A glutamine ringed by lysines sits in the middle of the binding site on this target, a DUF465 domain-containing protein from Thermodesulfobacteriales. The sequence used may be a single domain of that protein.

Target sequence: MDKELIRQYAEKNPEIRELFERHQSLERELENLLRRVYLTSEEEIRKKQIQKEKLALKDRIYALIKREGG

Starting design, a 79-residue minibinder: SELEEAYREALAEIDEDVENSVDDPEEQRRERIVYRARVEQAYRIIREAVASGSASTEEGVDALLVFLRQVIKAISKQF

Structure prediction before any mutation:
């Protein structure tokens, strides 16, 4: 599913907008972590947490979109 | 070798990052194939540079890790 389509749904649905904004915030944090070649053990844990939370947000966004499109 | 060990560790990292970023098992399988291939291609180039003396083993490992970070960013941006 394309981010631009999700942005269109986010304009109409505040719940989707909140989830998408949180996903984008986590994406920026992950990009900052990955600027370094070597991460500390704590940073590796945070990277995994971010990835898993982004996945959960993605799944929730898709479920809301399917409900609206249906 | 240190370079080969780094390569094997990079493949394991790809598997973990795909698992953390993709929920569907069939999509995980396809994504692993795509991203492992990118790392393997980079590894072949780096390995040749080290074998020819154009780069040290340490420089080769560093180059591989830099490339790995770009791949991880790509995996993690998927929707």

All structures and outcomes here are computed predictions, and none has been checked by experiment.

In the starting model, the binder's first helix lays E13, E16, D17 and N20 against the central glutamine, target Q51, and its neighbours K47 and K48. The binder's third helix runs along target L30, L34, V37 and Y38. Each round mutates the current lead, initially the starting design, and is judged against it.

Round 1 pairs E16R with D17K, which probably impairs binding severely. In the lead, these first-helix acids form salt bridges with target K48 and K47 respectively, and D17 also hydrogen bonds to target Q51. The variant cannot be placed reliably on the target. Repulsion from the lysines is a likely cause, though neither mutation is isolated. Both are dropped.

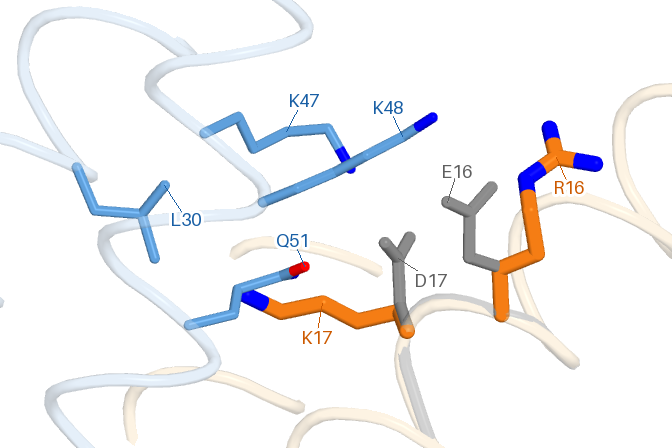
E16R and D17K overlaid on the earlier pose near target K47, K48 and Q51, with old side chains in gray, new ones in orange and target residues in blue. Each close-up shows one of several predicted models, with close polar atoms joined by dashes; some don't hold up in repeat predictions, and the text doesn't count them.

For R69S with F79Q, in round 2, predicted binding is far lower. Binder R69, on the third helix, hydrogen bonds to the backbone of target R36 and V37. The terminal F79 nestles among target residues including I6, F20, H23 and Y62. With both replaced, no trustworthy complex emerges, and the loss cannot be assigned to either alone. The lead stands.

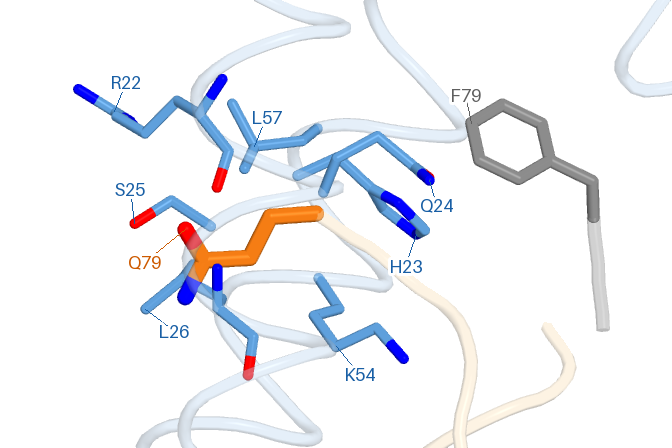
F79Q overlaid on the earlier pose, near target H23, L26, K54 and L57.

In round 3, N20L may render the binder far less potent than the current lead, according to the prediction. Binder N20, on the first helix, lies against target Q51 and hydrogen bonds to it. Leucine is similar in size but cannot make that bond, which may be why the variant finds no convincing position. It is discarded.

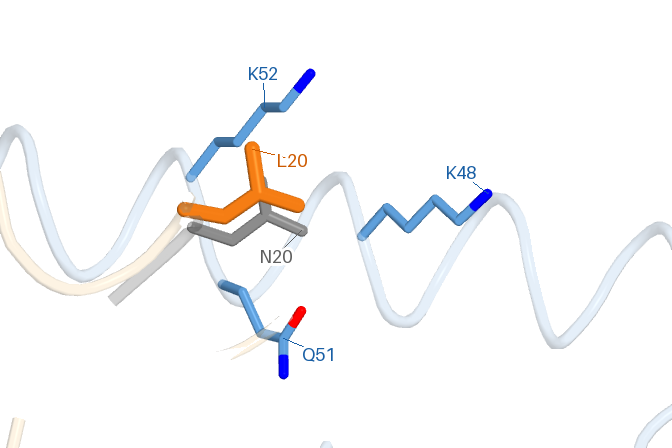
N20L overlaid on the earlier pose, beside target K48, Q51 and K52.

Round 4 examines K77F, and the result is a predicted gain in binding. The third-helix lysine touches target E27 and forms a salt bridge with E31. Phenylalanine rests against both and also reaches target L30, while binder R69 picks up contact with target L34. Covering nonpolar surface appears to be worth more here than the charge pair. K77F is carried forward.

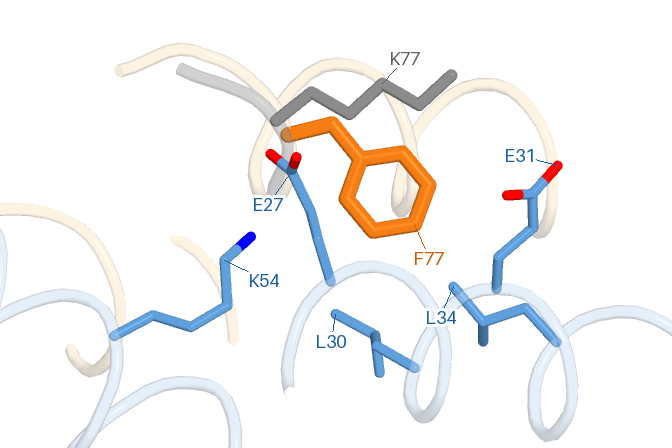
K77F among target E27, L30, E31, L34 and K54.

Round 5 sets D17T against the current lead: predicted worse. Threonine gives up the salt bridge to target K47 and the hydrogen bond to Q51, which it now only grazes. Binder S76 also loses its bond to Q51, among other shifts. The aspartate's charge and reach seem to suit this spot, and it stays.

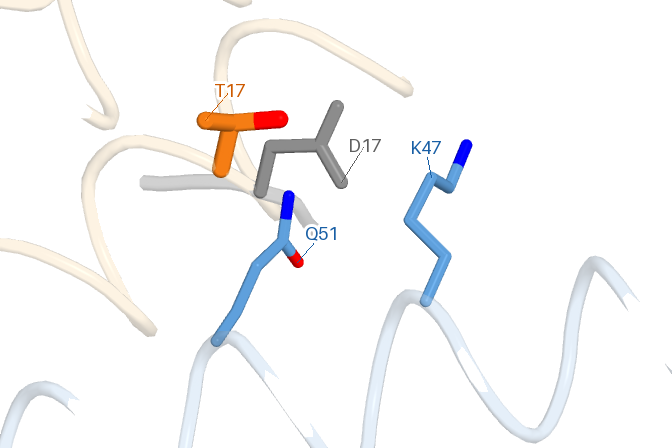
D17T beside target K47 and Q51.

In round 6, F77Y probably makes no difference to predicted binding. Tyrosine still lies against target E27 and E31, although the contact with L30 goes. Either ring apparently serves, so touching L30 is unlikely to be the whole advantage over lysine. The lead keeps F77.

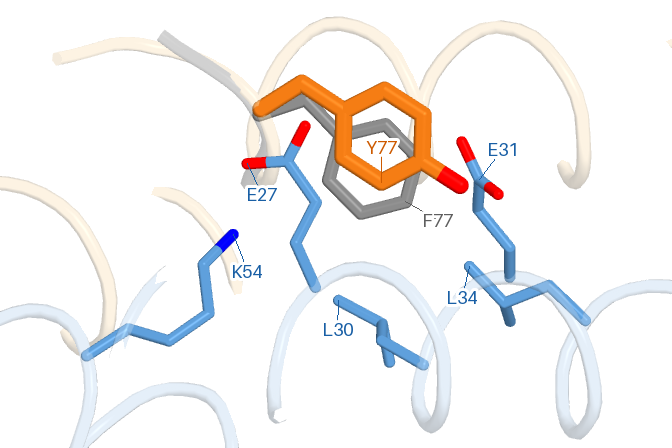
F77Y with target E27, L30 and E31.

For I72W, in round 7, modelled binding is far lower. Binder I72 sits on the third helix against target L34, and the tryptophan variant has no dependable binding geometry. The large ring plausibly needs more room than the two proteins leave between them. I72 is retained.

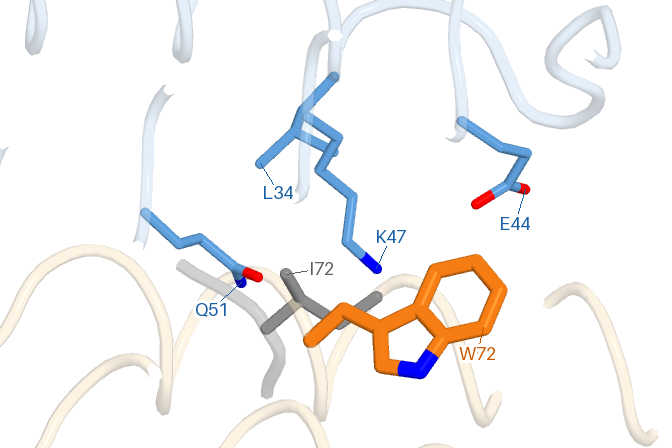
I72W amid target L34, E44, K47 and Q51.

Round 8 brings V66Y, which is expected to leave the binder about as potent as the current lead. Both side chains only brush target V37 from the third helix, and binder R69 loses its contact with target L34. The added bulk seems to find nothing to hold, and it is not adopted.

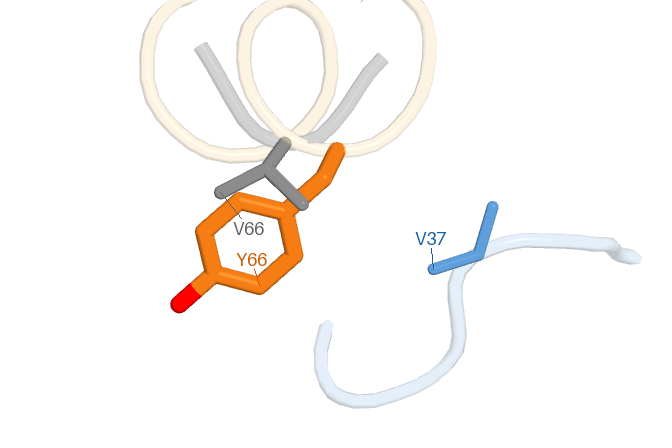
V66Y next to target V37.

Round 9 examines E13L with N20A, and the result is a large predicted loss. In the lead, binder E13 forms a salt bridge with target K47, while N20 hydrogen bonds to target Q51 and touches K52. Neither replacement can make those polar bonds, which may explain why the variant's placement is uncertain. Their shares of the loss are unknown, and both are dropped.

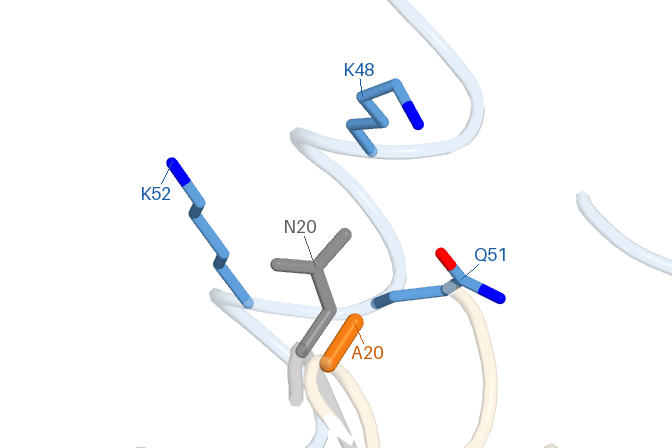
N20A beside target K48, Q51 and K52.

Round 10 sets F77Y with F79Q against the current lead: predicted worse. Binder Y77 again touches target E27 and E31. Q79 trades the phenylalanine's broad packing for a hydrogen bond to target K58, and binder Q78 gains a backbone bond with target M1. Since F77Y alone is neutral, F79Q is the likelier cause. Neither is kept.

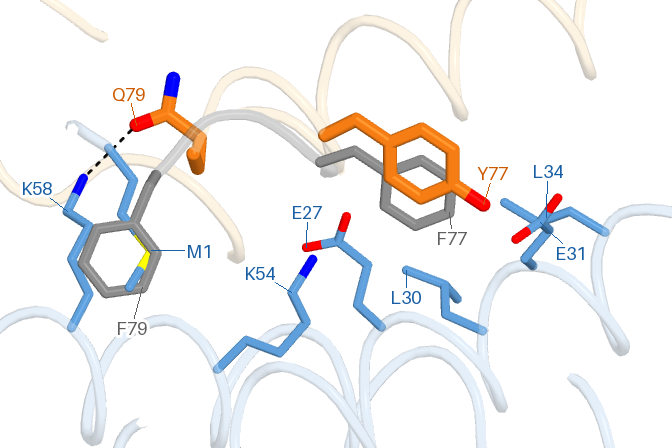
F77Y and F79Q with target M1, E27, L30, E31 and K58.

In round 11, R69N probably improves binding, as modelled. The lead's arginine leans on target L34. The shorter asparagine hydrogen bonds to the backbone of L34 and touches target V37, while binder L65 loses its own contact with V37. A compact amide may fit well where the target's helix turns into a loop and exposes backbone groups. R69N joins K77F in the lead.

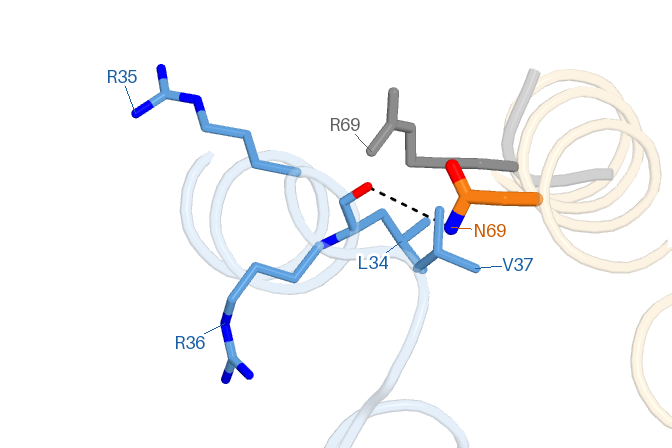
R69N near target L34, R35, R36 and V37.

For V22S, in round 12, predicted binding is steady. This position lies in the loop after the binder's first helix, and valine and serine alike scarcely reach target L55. Binder N69 slips off target V37 at no evident cost. The lead is unchanged.

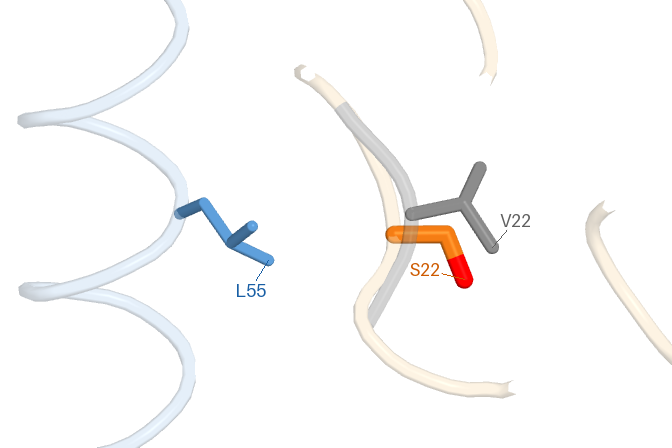
V22S beside target L55.

In round 13, V22A is expected to leave the binder about equally potent. Alanine is as marginal to target L55 as valine, and binder N69 gains a hydrogen bond to the backbone of target R36. Together with the serine result, this suggests that side chain 22 contributes little. V22 stays.

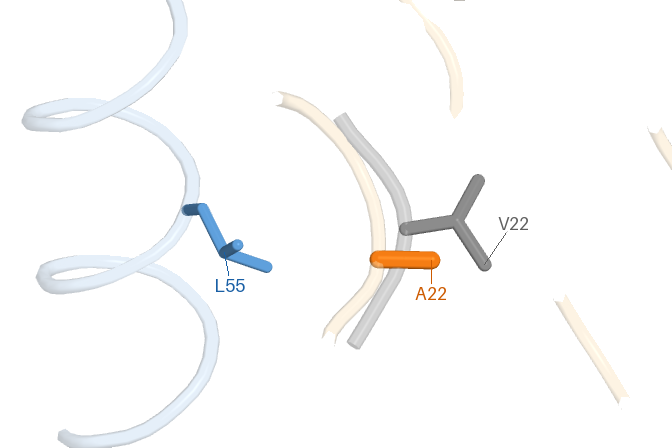
V22A beside target L55.

Round 14 examines E13H, and the result is a predicted loss relative to the current lead. The first-helix glutamate sits close to the like charge of target E44 but pairs with K47. Histidine hardly engages either. The salt bridge seems to outweigh the nearby repulsion, and E13 is kept.

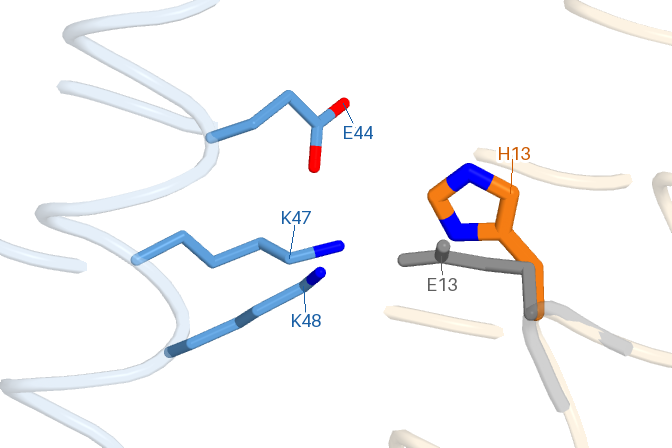
E13H with target E44, K47 and K48.

Round 15 sets K73V against the current lead: computed to be worse. Both residues rest on target L34 from the third helix, and contact with target V37 passes from binder N69 to L65. These small changes do not explain the loss. K73 remains.

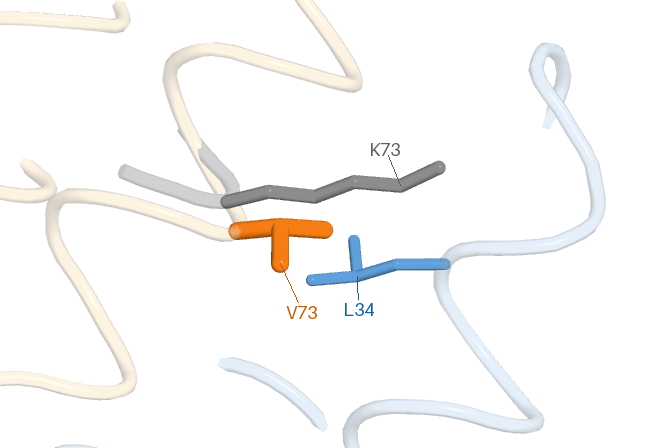
K73V next to target L34.

In round 16, N69Y probably impairs binding, going by the prediction. Tyrosine spreads over target L34, V37 and L39, and its hydrogen bond goes to the backbone of V37 instead of L34. Binder L65 also regains V37. Wider contact is evidently no guarantee of a better design, and as with arginine, a large side chain may fit less comfortably here. N69 stays.

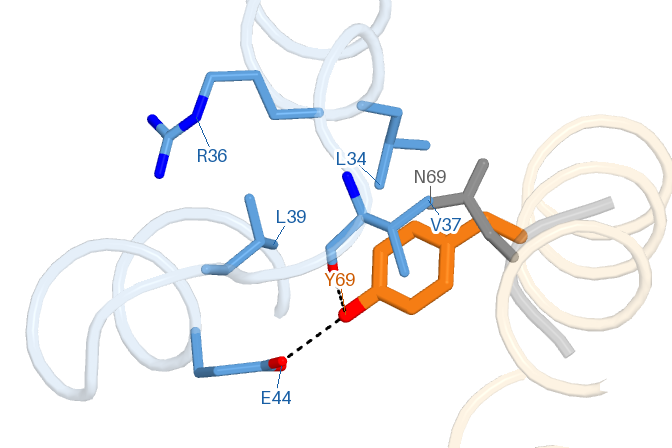
N69Y among target L34, R36, V37, L39 and E44.

For I72Y, in round 17, computed binding is far lower. Where isoleucine sits against target L34, tyrosine leaves the binder without a reliable docked position. The parallel with tryptophan supports the inference that this space is too tight for a large aromatic ring. The mutation is discarded.

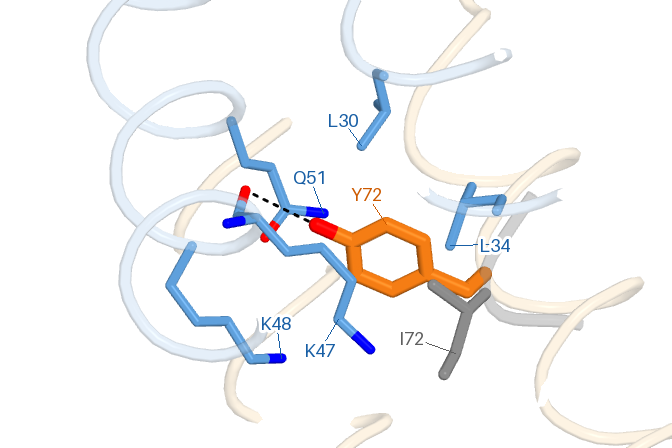
I72Y amid target L30, L34, K47, K48 and Q51.

In round 18, L65H with F79N is predicted to render the binder far more potent than the current lead. On the third helix, histidine keeps the leucine's contact with target Y38 and adds V37. At the terminus, asparagine replaces the ring's packing with a hydrogen bond to target K58 and a backbone hydrogen bond to H23.

Elsewhere, binder S21 gains a backbone bond to target K58, V66 settles on target V37, N69 shifts to packing against target L34, and S76 loses its bond to target Q51. The benefit may come from this general reseating, and neither mutation can be credited alone. Glutamine at 79 also reaches K58 in a losing variant, so that bond is unlikely to be sufficient. Both mutations are carried forward.

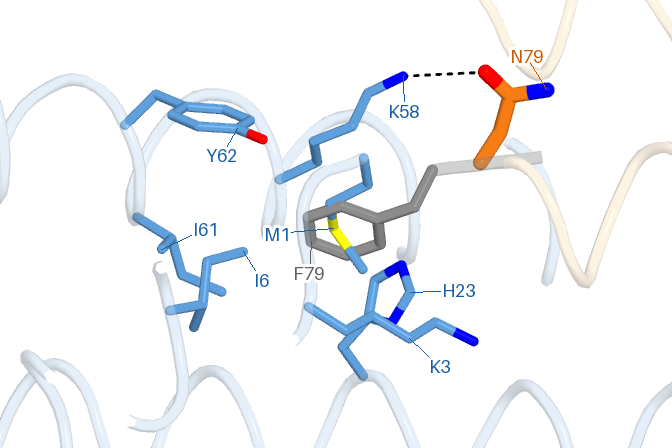
F79N with target K3, I6, H23, K58 and Y62.

Round 19 examines D23S, and the result is a predicted loss. The binder's loop aspartate rests on target L55, close to the like charge of D59. Serine hydrogen bonds to D59 but leaves L55. Binder F77 regains target E27 and E31, while the binder loses contacts from N69 to L34, S76 to K54 and N79 to H23. Those losses may outweigh the relief of repulsion. D23 is retained.

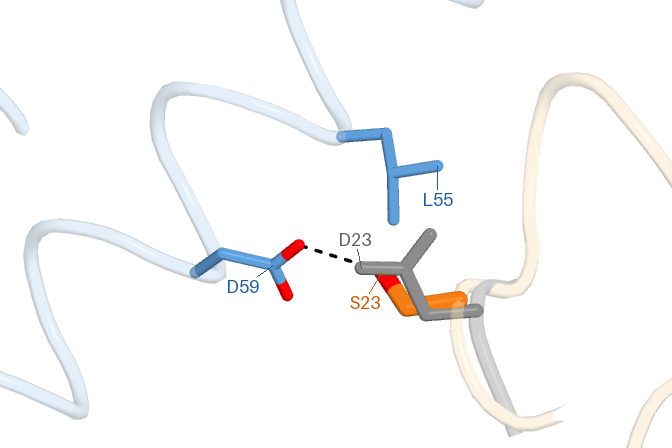
D23S beside target L55 and D59.

The best design overall carries L65H, R69N, K77F and F79N. It is predicted to bind far better than the start, with a confidently modelled interface.

Final sequence: SELEEAYREALAEIDEDVENSVDDPEEQRRERIVYRARVEQAYRIIREAVASGSASTEEGVDALHVFLNQVIKAISFQN

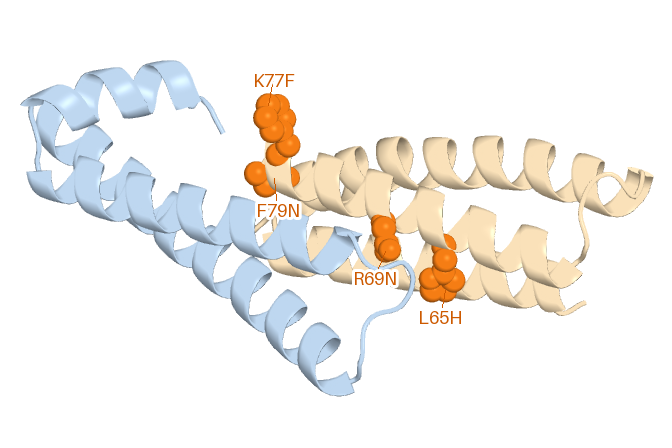
The whole final complex, with the target in pale blue, the binder in pale orange and the side chains that differ from the start as orange spheres.

Opposite the target's central glutamine and its lysines, the predictions favor an acidic, hydrogen-bonding face. Binder E13 and D17 pair with target K47, binder E16 pairs with target K48, and binder D17 and N20 bond to target Q51. Every variant that removes or reverses these groups fares worse. In the binder's adjoining loop, aspartate is preferred to serine at 23, while position 22 tolerates small substitutes.

Along the binder's third helix, the predictions favor I72 and K73 against target L34, a compact asparagine at 69 beside the backbone of target R36 and V37, and an aromatic residue over lysine at 77, although F77 retains only a backbone bond to target K3 in the final model. Histidine at 65, against target V37 and Y38, and asparagine at 79, by target H23 and K58, are favored as a pair. The changes to avoid are large rings at 72, tyrosine at 69, valine at 73, probably glutamine at 79, and positive or nonpolar replacements on the first helix's polar face.